The target was a CBS domain-containing protein from Ostreococcus.

Target sequence: MVPTCRDFMTPARACITATTDDTIESVVHALAYDGVGCVCVLDAGKPVGVVTKADALEWWLEKLPMDCACGAVANKAVIQASPWMTRDEVSAVLMRNRVHHVAVTDRDGVFVGLVSAWDIAREVGRAYELPFWQEFFERVRQPRLRGSRPTRSSAPAA

Starting minibinder sequence: MKIPKEFKKEFKEKILKAKTGLELAAHMVVLDLLDEQHSDDLSDKDYKELEKINKKLDKTHDKLAKKGGNDPKLQKKAKKLMVEKLEVLSK

In silico complex, binder last:
């Protein structure tokens, strides 16, 4: 059987999430401090936004009050995937929408997990049974101490 | 940190052997991750070359996605650009 998102995604219980009443400050703290690439904002268990560091930077540049409810600024169409999508199908979703994370939802729209570019890379390495591929990605994923090299402005939208 | 020669060789082969646009999309996700991890280590000249390749790849990917990933000419063009990107990132 070909693996699907439910087999390789980060399950909801392992994700950092927020409710629409949580402040944007709490979301920024999770992004900065808890080591996550995004925060999924939920309304009654259904995703109403996936917030990245790039999104938080936009909030800061717009000078939004830190006590603003994140639901007020996170209500966008959420890119969603089915738990039954294959790795390749969800990769196409990521690429088509130019995002690095996608919420996985069940048939009722309830959040069940998250697929990131890292989840895809891990699954590619597993599927090809290439041990040094997996070892390589584990080493790359651990950043060096910050400040050992100048950083450049980067990057595509999350 | 440099991308190991063995990883580059194997990933290049997987890119070239991809049979569908969907399989190619998974490899593009991996390349975008490598870009994010390694582009700050590049010389200014190589970074500019990377940006040029990324522009072409974005356009090719958009066209390929619109056709459901199944246009053979766009697949070939995407594969060529992806290999060029991997070569630049490996320097």
């Amino acid at each position: 059987m070909v693996p699907t998102c439910r087999d390789f995604m980060t399950p909801a219980r392992a994700c950092i999430t927020a409710t629409t009443d949580d402040t944007i400050e709490s979301v920024v703290h999770a992004l900065a401090y808890d080591g996550v690439g995004c925060v999924c904002v939920l309304d009654a268990g259904k995703p109403v936004g996936v917030v990245t560091k790039a999104d938080a930077l936009e909030w800061w540049l717009e000078k939004l009050p830190m006590d603003c409810a994140c639901g007020a600024v996170a209500n966008k169409a959420v890119i969603q995937a089915s738990p039954w999508m294959t790795r390749d199908e969800v990769s196409a979703v990521l690429m088509r929408n130019r995002v690095h994370h996608v919420a996985v939802t069940d048939r009722d729209g309830v959040f069940v997990g998250l697929v990131s570019a890292w989840d895809i890379a891990r699954e590619v390495g597993r599927a090809y049974e290439l041990p040094f591929w997996q070892e390589f990605f584990e080493r790359v994923r651990q950043p060096r101490l910050r400040g050992s090299r100048p950083t450049r402005s980067s990057a595509p939208a999350a | 940190m440099k991308i190991p020669k063995e990883f580059k060789k194997e990933f290049k082969e997987k890119i070239l052997k991809a049979k569908t646009g969907l399989e190619l999309a998974a490899h593009m996700v991996v390349l975008d991750l490598l870009d994010e991890q390694h582009s700050d280590d590049l010389s200014d000249k190589d970074y500019k070359e990377l940006e040029k390749i990324n522009k072409k790849l974005d356009k090719t990917h958009d066209k390929l996605a619109k056709k459901g990933g199944n246009d053979p000419k766009l697949q070939k063009k995407a594969k060529k650009l992806m290999v060029e990107k991997l070569e630049v990132l490996s320097k």

All structures and binding effects described here were predicted by computation, not measured.

## Mutant 1: A26N

It seemed that A26N left predicted affinity for the target lower. In the starting design, which served as the first template, Ala26 on binder helix 2 lay against target Arg87. The mutant could not be placed reliably on the target, so a poor fit for the larger, polar asparagine was only an inference. Ala26 was kept.

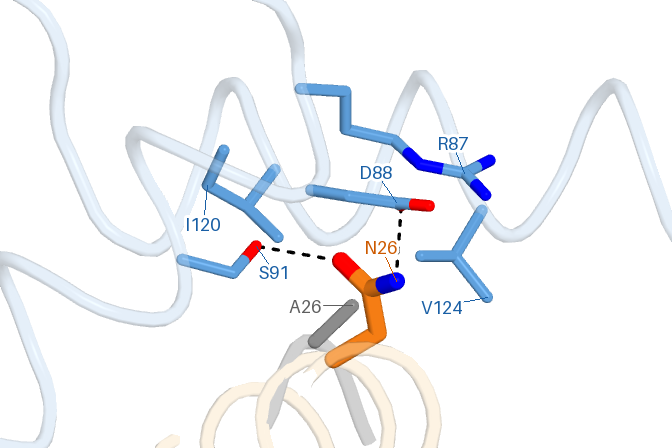
A26N beside target Arg87, Asp88 and Ser91, with the old side chain gray, the new one orange and target residues blue. In every panel, a dashed line is a polar contact in that particular model; the text follows the consensus of the predictions, so the two can differ.

## Mutant 2: E6V

With E6V, the binder was predicted to bind about as before. Glu6 on binder helix 1 rested on target Phe132, and valine did the same, suggesting that this contact did not need a charge. The template was unchanged.

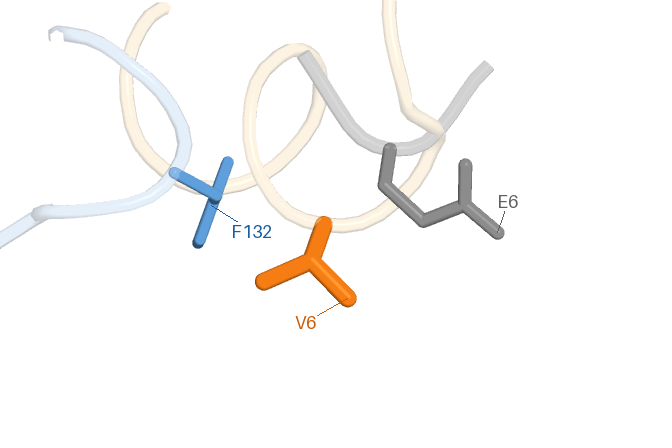
E6V beside target Phe132.

## Mutant 3: D58V

Introduced into the template, D58V produced essentially no change in computed binding. Asp58 on binder helix 3 formed a salt bridge with target Arg98, whereas valine only grazed it. Binder Phe7 also lost contact with target Phe132. The salt bridge apparently added little, as often happens when water competes for the charges. Asp58 stayed.

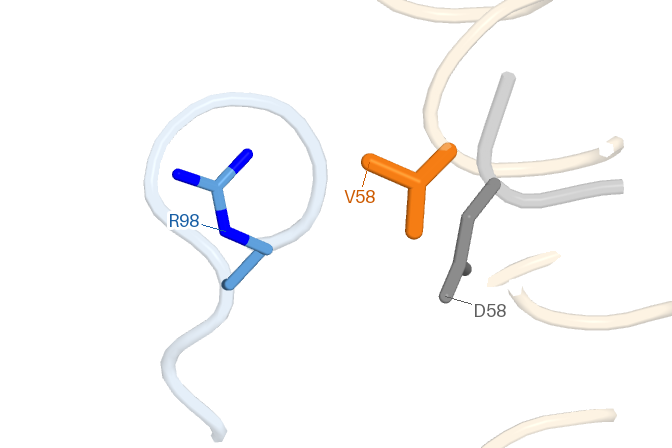
D58V beside target Arg98.

## Mutant 4: V30I

Were V30I adopted, the target was expected to be held about equally tightly. Val30 on binder helix 2 sat among target Ala121, Val124, Trp133 and Phe137. Isoleucine kept all but Trp133, while binder Phe7 and His27 lost packing against target Phe132 and Tyr128, respectively. This nonpolar patch seemed to accept an extra carbon without rewarding it, and Val30 was retained.

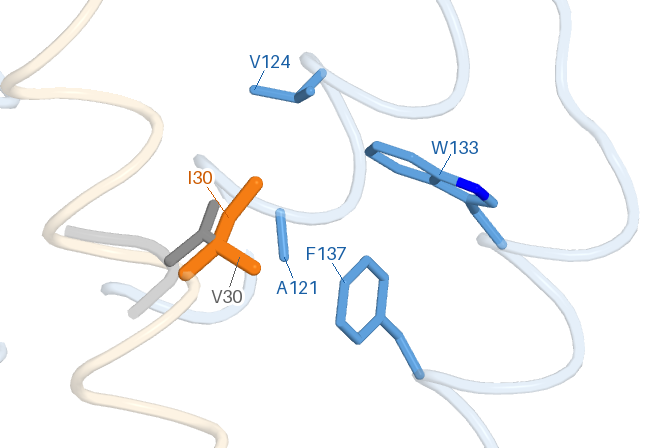
V30I among target Ala121, Val124, Trp133 and Phe137.

## Mutant 5: A25S

Following A25S, the modelled complex was more stable. On binder helix 2, both alanine and serine lay against target Ser91 and Ala92, so the contacts did not explain the gain. A small hydroxyl may have suited this partly polar spot, although no new hydrogen bond appeared. This mutant became the template.

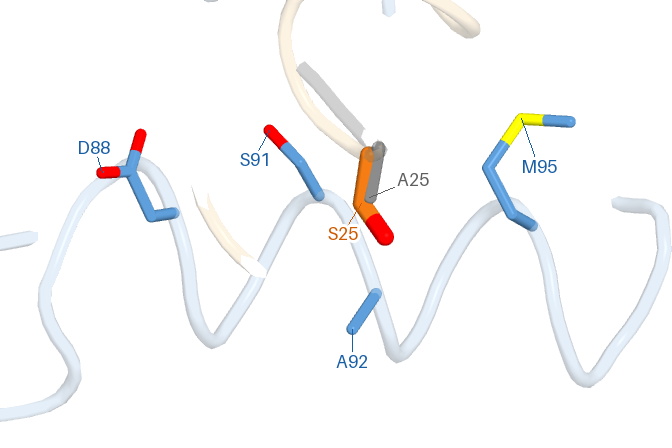
A25S near target Asp88, Ser91, Ala92 and Met95.

## Mutant 6: D40W

Next to the template, the D40W mutant was predicted to bind about equally well. Asp40 on binder helix 2 made a salt bridge with target Arg149; tryptophan lay against target Pro150 and Arg152 instead. Binder Glu10 also gained contact with target Phe132. The new packing may have offset the lost charge pair. The substitution was not kept.

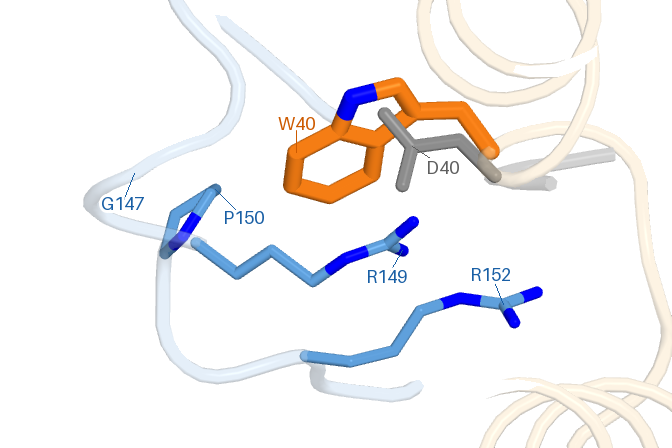
D40W near target Arg149, Pro150 and Arg152.

## Mutant 7: V30K

V30K appeared to leave computed affinity far lower. Binder Val30 had nestled against target Ala121, Val124 and Phe137, and with lysine no dependable binding arrangement emerged. Since isoleucine had been tolerated here, the likely problem was forcing a long, charged side chain into a hydrophobic patch. Val30 stayed.

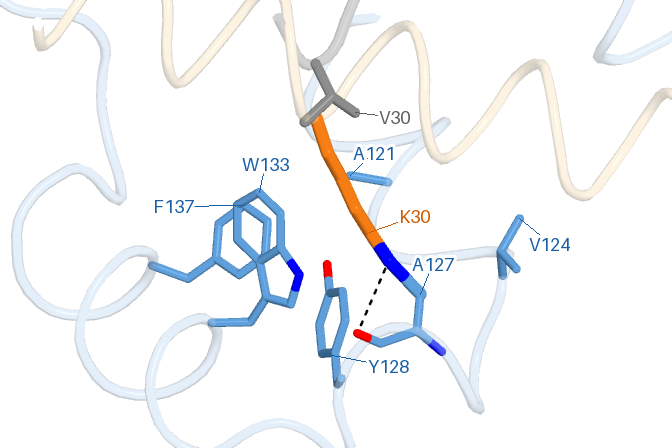
V30K among target Ala121, Val124, Trp133 and Phe137.

## Mutant 8: Y47W

Carrying Y47W, the binder was expected to engage the target much as before. Tyr47 on binder helix 3 touched target Arg149, while tryptophan found no consistent partner. That contact with a target loop therefore seemed dispensable. The template kept Tyr47.

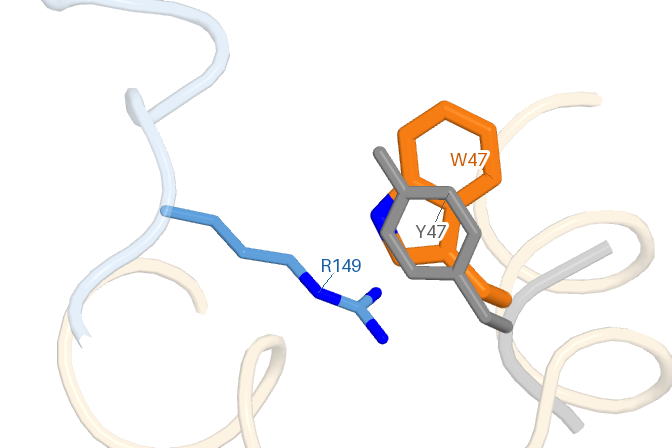
Y47W near target Arg149.

## Mutant 9: S25I

Placed in the template, S25I produced a large loss in predicted binding. Binder Ser25 sat against target Ser91 and Ala92, but the isoleucine mutant's position on the target was uncertain. With alanine and serine both accommodated, the gap between the helices was probably too narrow for a bulky, branched residue. Ser25 was retained.

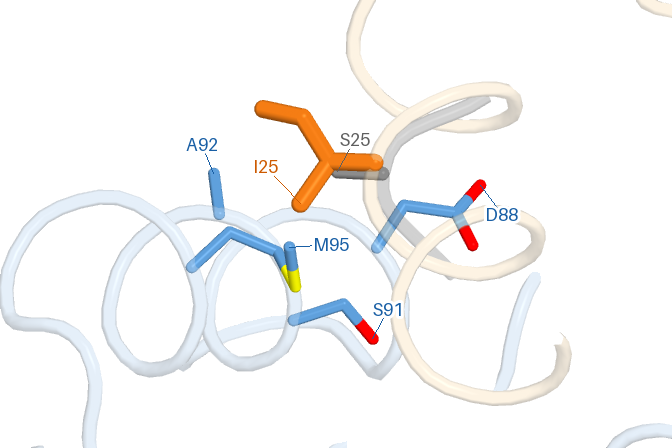
S25I near target Ser91 and Ala92, with the mutant laid onto the earlier design's pose.

## Mutant 10: E10A

With E10A in place, the target was predicted to be held much more tightly. Glu10 on binder helix 1 had contacted target Leu130; alanine met target Pro131 instead. Binder Glu6 also reached that proline, and binder Phe7 and Phe11 settled against the leucine. Binder Met1, Phe11 and Val29 gave up contacts with target Arg139, Trp133 and Leu94, respectively.

Removing a long, charged side chain plausibly let helix 1 fit this nonpolar target loop better. The mutant became the template, now carrying A25S and E10A.

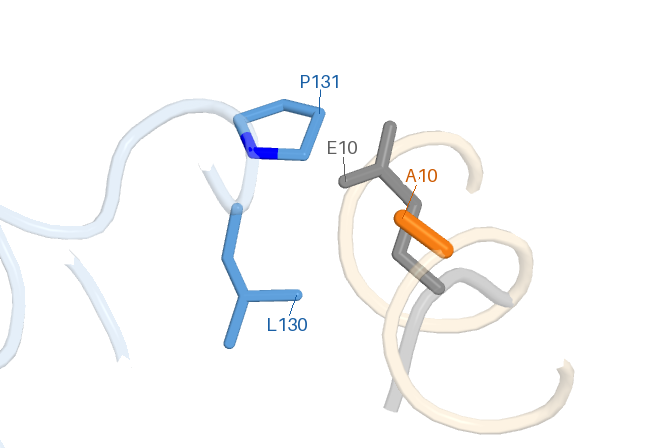
E10A beside target Leu130 and Pro131.

## Mutant 11: F11L

After F11L, the computed complex was far less stable. Phe11 on binder helix 1 had rested on target Leu130, whereas leucine merely brushed target Tyr128. Binder Glu6 and Ala10 lost target Pro131, and binder Ile3 lost target Phe136. New contacts with target Arg139 and Val140 did not compensate. The aromatic ring seemed to help seat helix 1 along the loop, and Phe11 stayed.

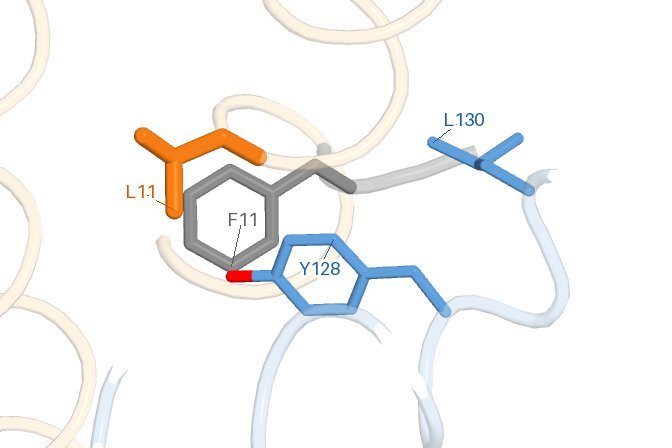
F11L beside target Tyr128 and Leu130.

## Mutant 12: H27L

Compared with the template, the H27L mutant had weaker predicted binding. His27 on binder helix 2 both lay against target Tyr128 and hydrogen-bonded to it; leucine preserved only the packing. The missing bond was a likely cause, though other contacts changed too: binder Phe11 lost target Leu130, and binder Gln37 lost its hydrogen bond to the backbone of target Phe136. His27 was kept.

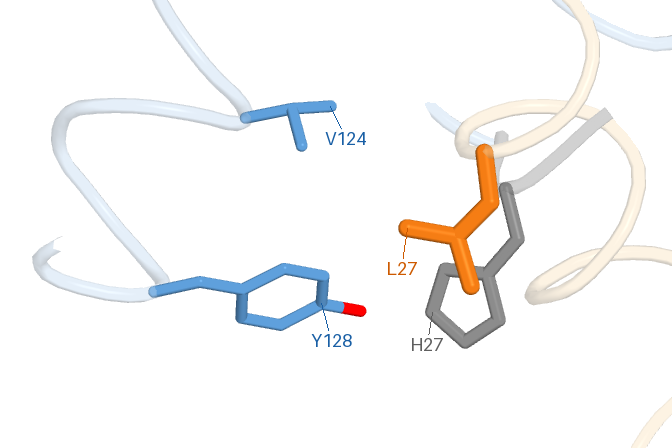
H27L beside target Val124 and Tyr128.

## Mutant 13: L34W

It appeared that L34W left modelled affinity much lower. Leu34 on binder helix 2 touched target Phe136 and Phe137, but tryptophan reached only Phe136. Binder Phe7 and Val30 also lost target Phe137, and binder Gln37 lost its hydrogen bond to the target backbone. The large ring may have wedged this hydrophobic cluster apart. The template was unchanged.

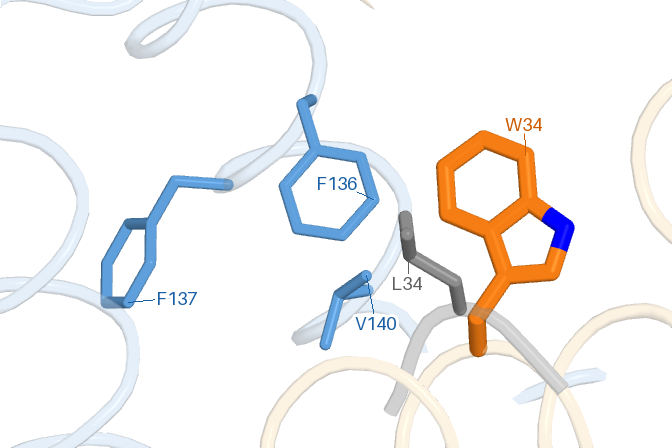
L34W beside target Phe136, Phe137 and Val140.

## Mutant 14: L34D

Given L34D, the binder was predicted to bind less readily. Unlike leucine, aspartate missed target Phe137; it touched target Phe136 and Val140 and formed a salt bridge with target Arg139. The binder shifted, gaining hydrogen bonds elsewhere while its Pro4, Phe7 and Val29 lost target Phe136, Phe137 and Met95, respectively. The new polar contacts apparently could not replace the nonpolar packing. Leu34 stayed.

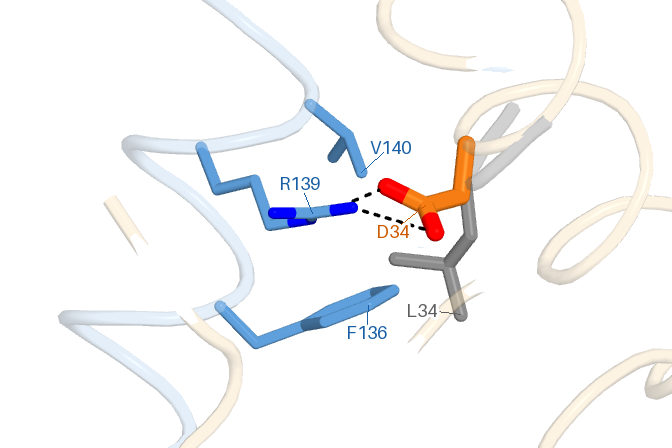
L34D near target Phe136, Arg139 and Val140, with the old binder laid onto the new pose.

## Mutant 15: A26Y

Introducing A26Y into the template produced a large loss in computed binding. Binder Ala26 had only skimmed the target. Tyrosine pressed into the surrounding helices, hydrogen-bonding to target Arg87 and to the backbone of target Glu123 and Val124. However, binder Phe7, Ala10 and Phe11 lost target Phe136, Pro131 and Leu130, respectively. Bulk here seemed to cost helix 1 its fit and, as with asparagine, the template kept Ala26.

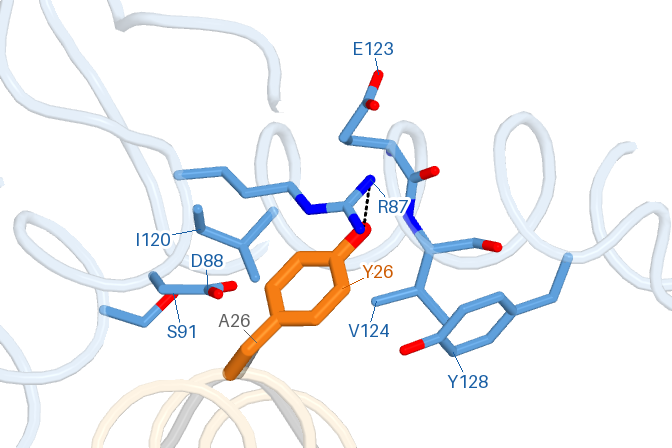
A26Y among target Arg87, Asp88, Ile120, Glu123, Val124 and Tyr128.

## Mutant 16: L33V

If L33V were adopted, the target was expected to be held more tightly. Leu33 on binder helix 2 contacted target Ala117 and Trp118; valine kept both and added target Ala121 and Phe137. On binder helix 3, Asp58 and His61 gained packing against target Arg98 and Arg96, respectively. The shorter side chain may have allowed a closer approach. L33V joined A25S and E10A in the template.

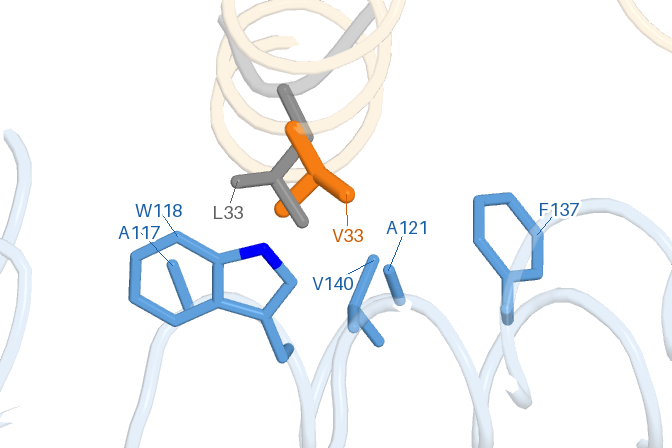
L33V among target Ala117, Trp118, Ala121 and Phe137.

## Mutant 17: E23K

Following E23K, the modelled complex was about equally stable. Glu23 on binder helix 2 hardly reached target Asp88. Lysine formed a salt bridge with that aspartate but also approached the positive charge of target Arg87, so attraction and repulsion may have cancelled. Binder Asp32 gained a hydrogen bond to target His100 without evident benefit. Glu23 stayed.

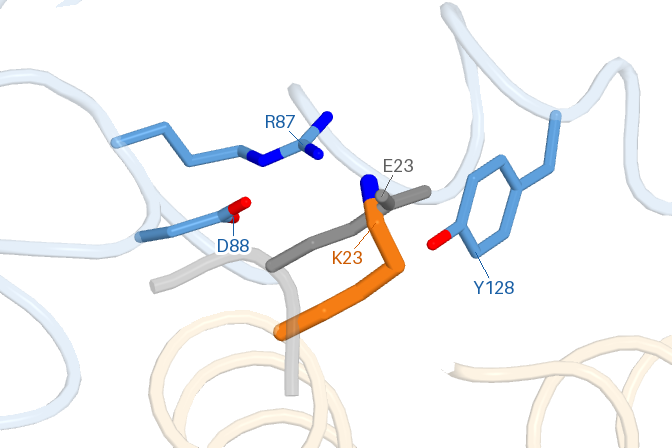
E23K near target Arg87, Asp88 and Tyr128.

## Mutant 18: D32Q

Set beside the template, the D32Q mutant was predicted to bind about as well. Asp32 on binder helix 2 made only glancing contact with target Met95 and His100. Glutamine did likewise and also brushed target Ala117, while binder His61 lost target Arg96. Neither side chain seemed engaged enough to matter, and the substitution was not kept.

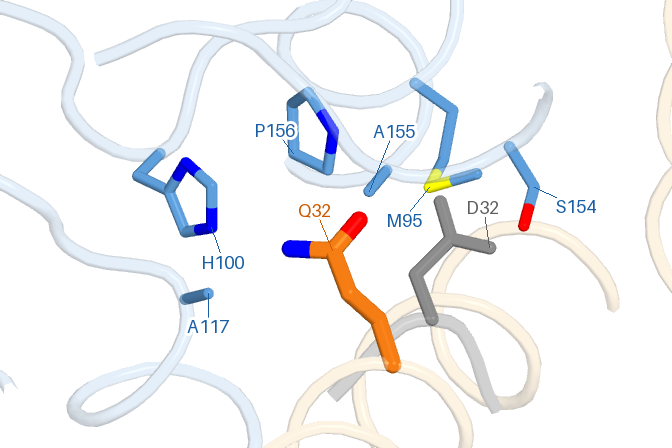
D32Q near target Met95, His100 and Ala117.

## Final design and target preferences

The best design carried E10A, A25S and L33V. Its predicted binding was far better than that of the starting design, and its interface was modelled with confidence.

Final sequence: MKIPKEFKKAFKEKILKAKTGLELSAHMVVLDVLDEQHSDDLSDKDYKELEKINKKLDKTHDKLAKKGGNDPKLQKKAKKLMVEKLEVLSK

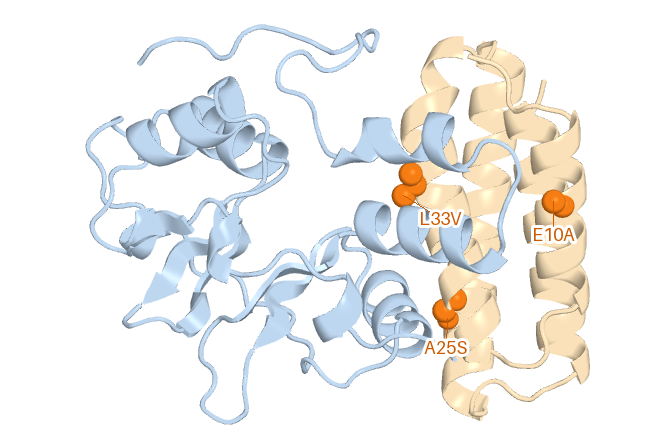
The whole final complex, with the target pale blue, the binder pale orange and the side chains that differ from the start as orange spheres.

The predictions favored a compact, largely nonpolar face on binder helix 2. Binder Val29, Val30, Val33 and Leu34 covered a target surface that included Met95, Ala117, Trp118, Ala121, Val124, Phe136 and Phe137. Position 30 accepted valine or isoleucine but not lysine, position 33 preferred valine to leucine, and position 34 preferred leucine to tryptophan or aspartate. Position 29 was not varied. Small residues did best at binder positions 25 and 26, serine and alanine respectively, while position 27 favored histidine, with its hydrogen bond to target Tyr128, over leucine.

On binder helix 1, the predictions favored a small Ala10 and an aromatic Phe11 against target Pro131 and Leu130, alongside the untested binder Phe7. The substitutions tried at binder positions 6, 23, 32, 40, 47 and 58 made little difference, even when they made or broke salt bridges. The predictions argued against bulk at positions 25, 26 and 34, charge in the hydrophobic core, and new polar contacts gained at the cost of existing packing.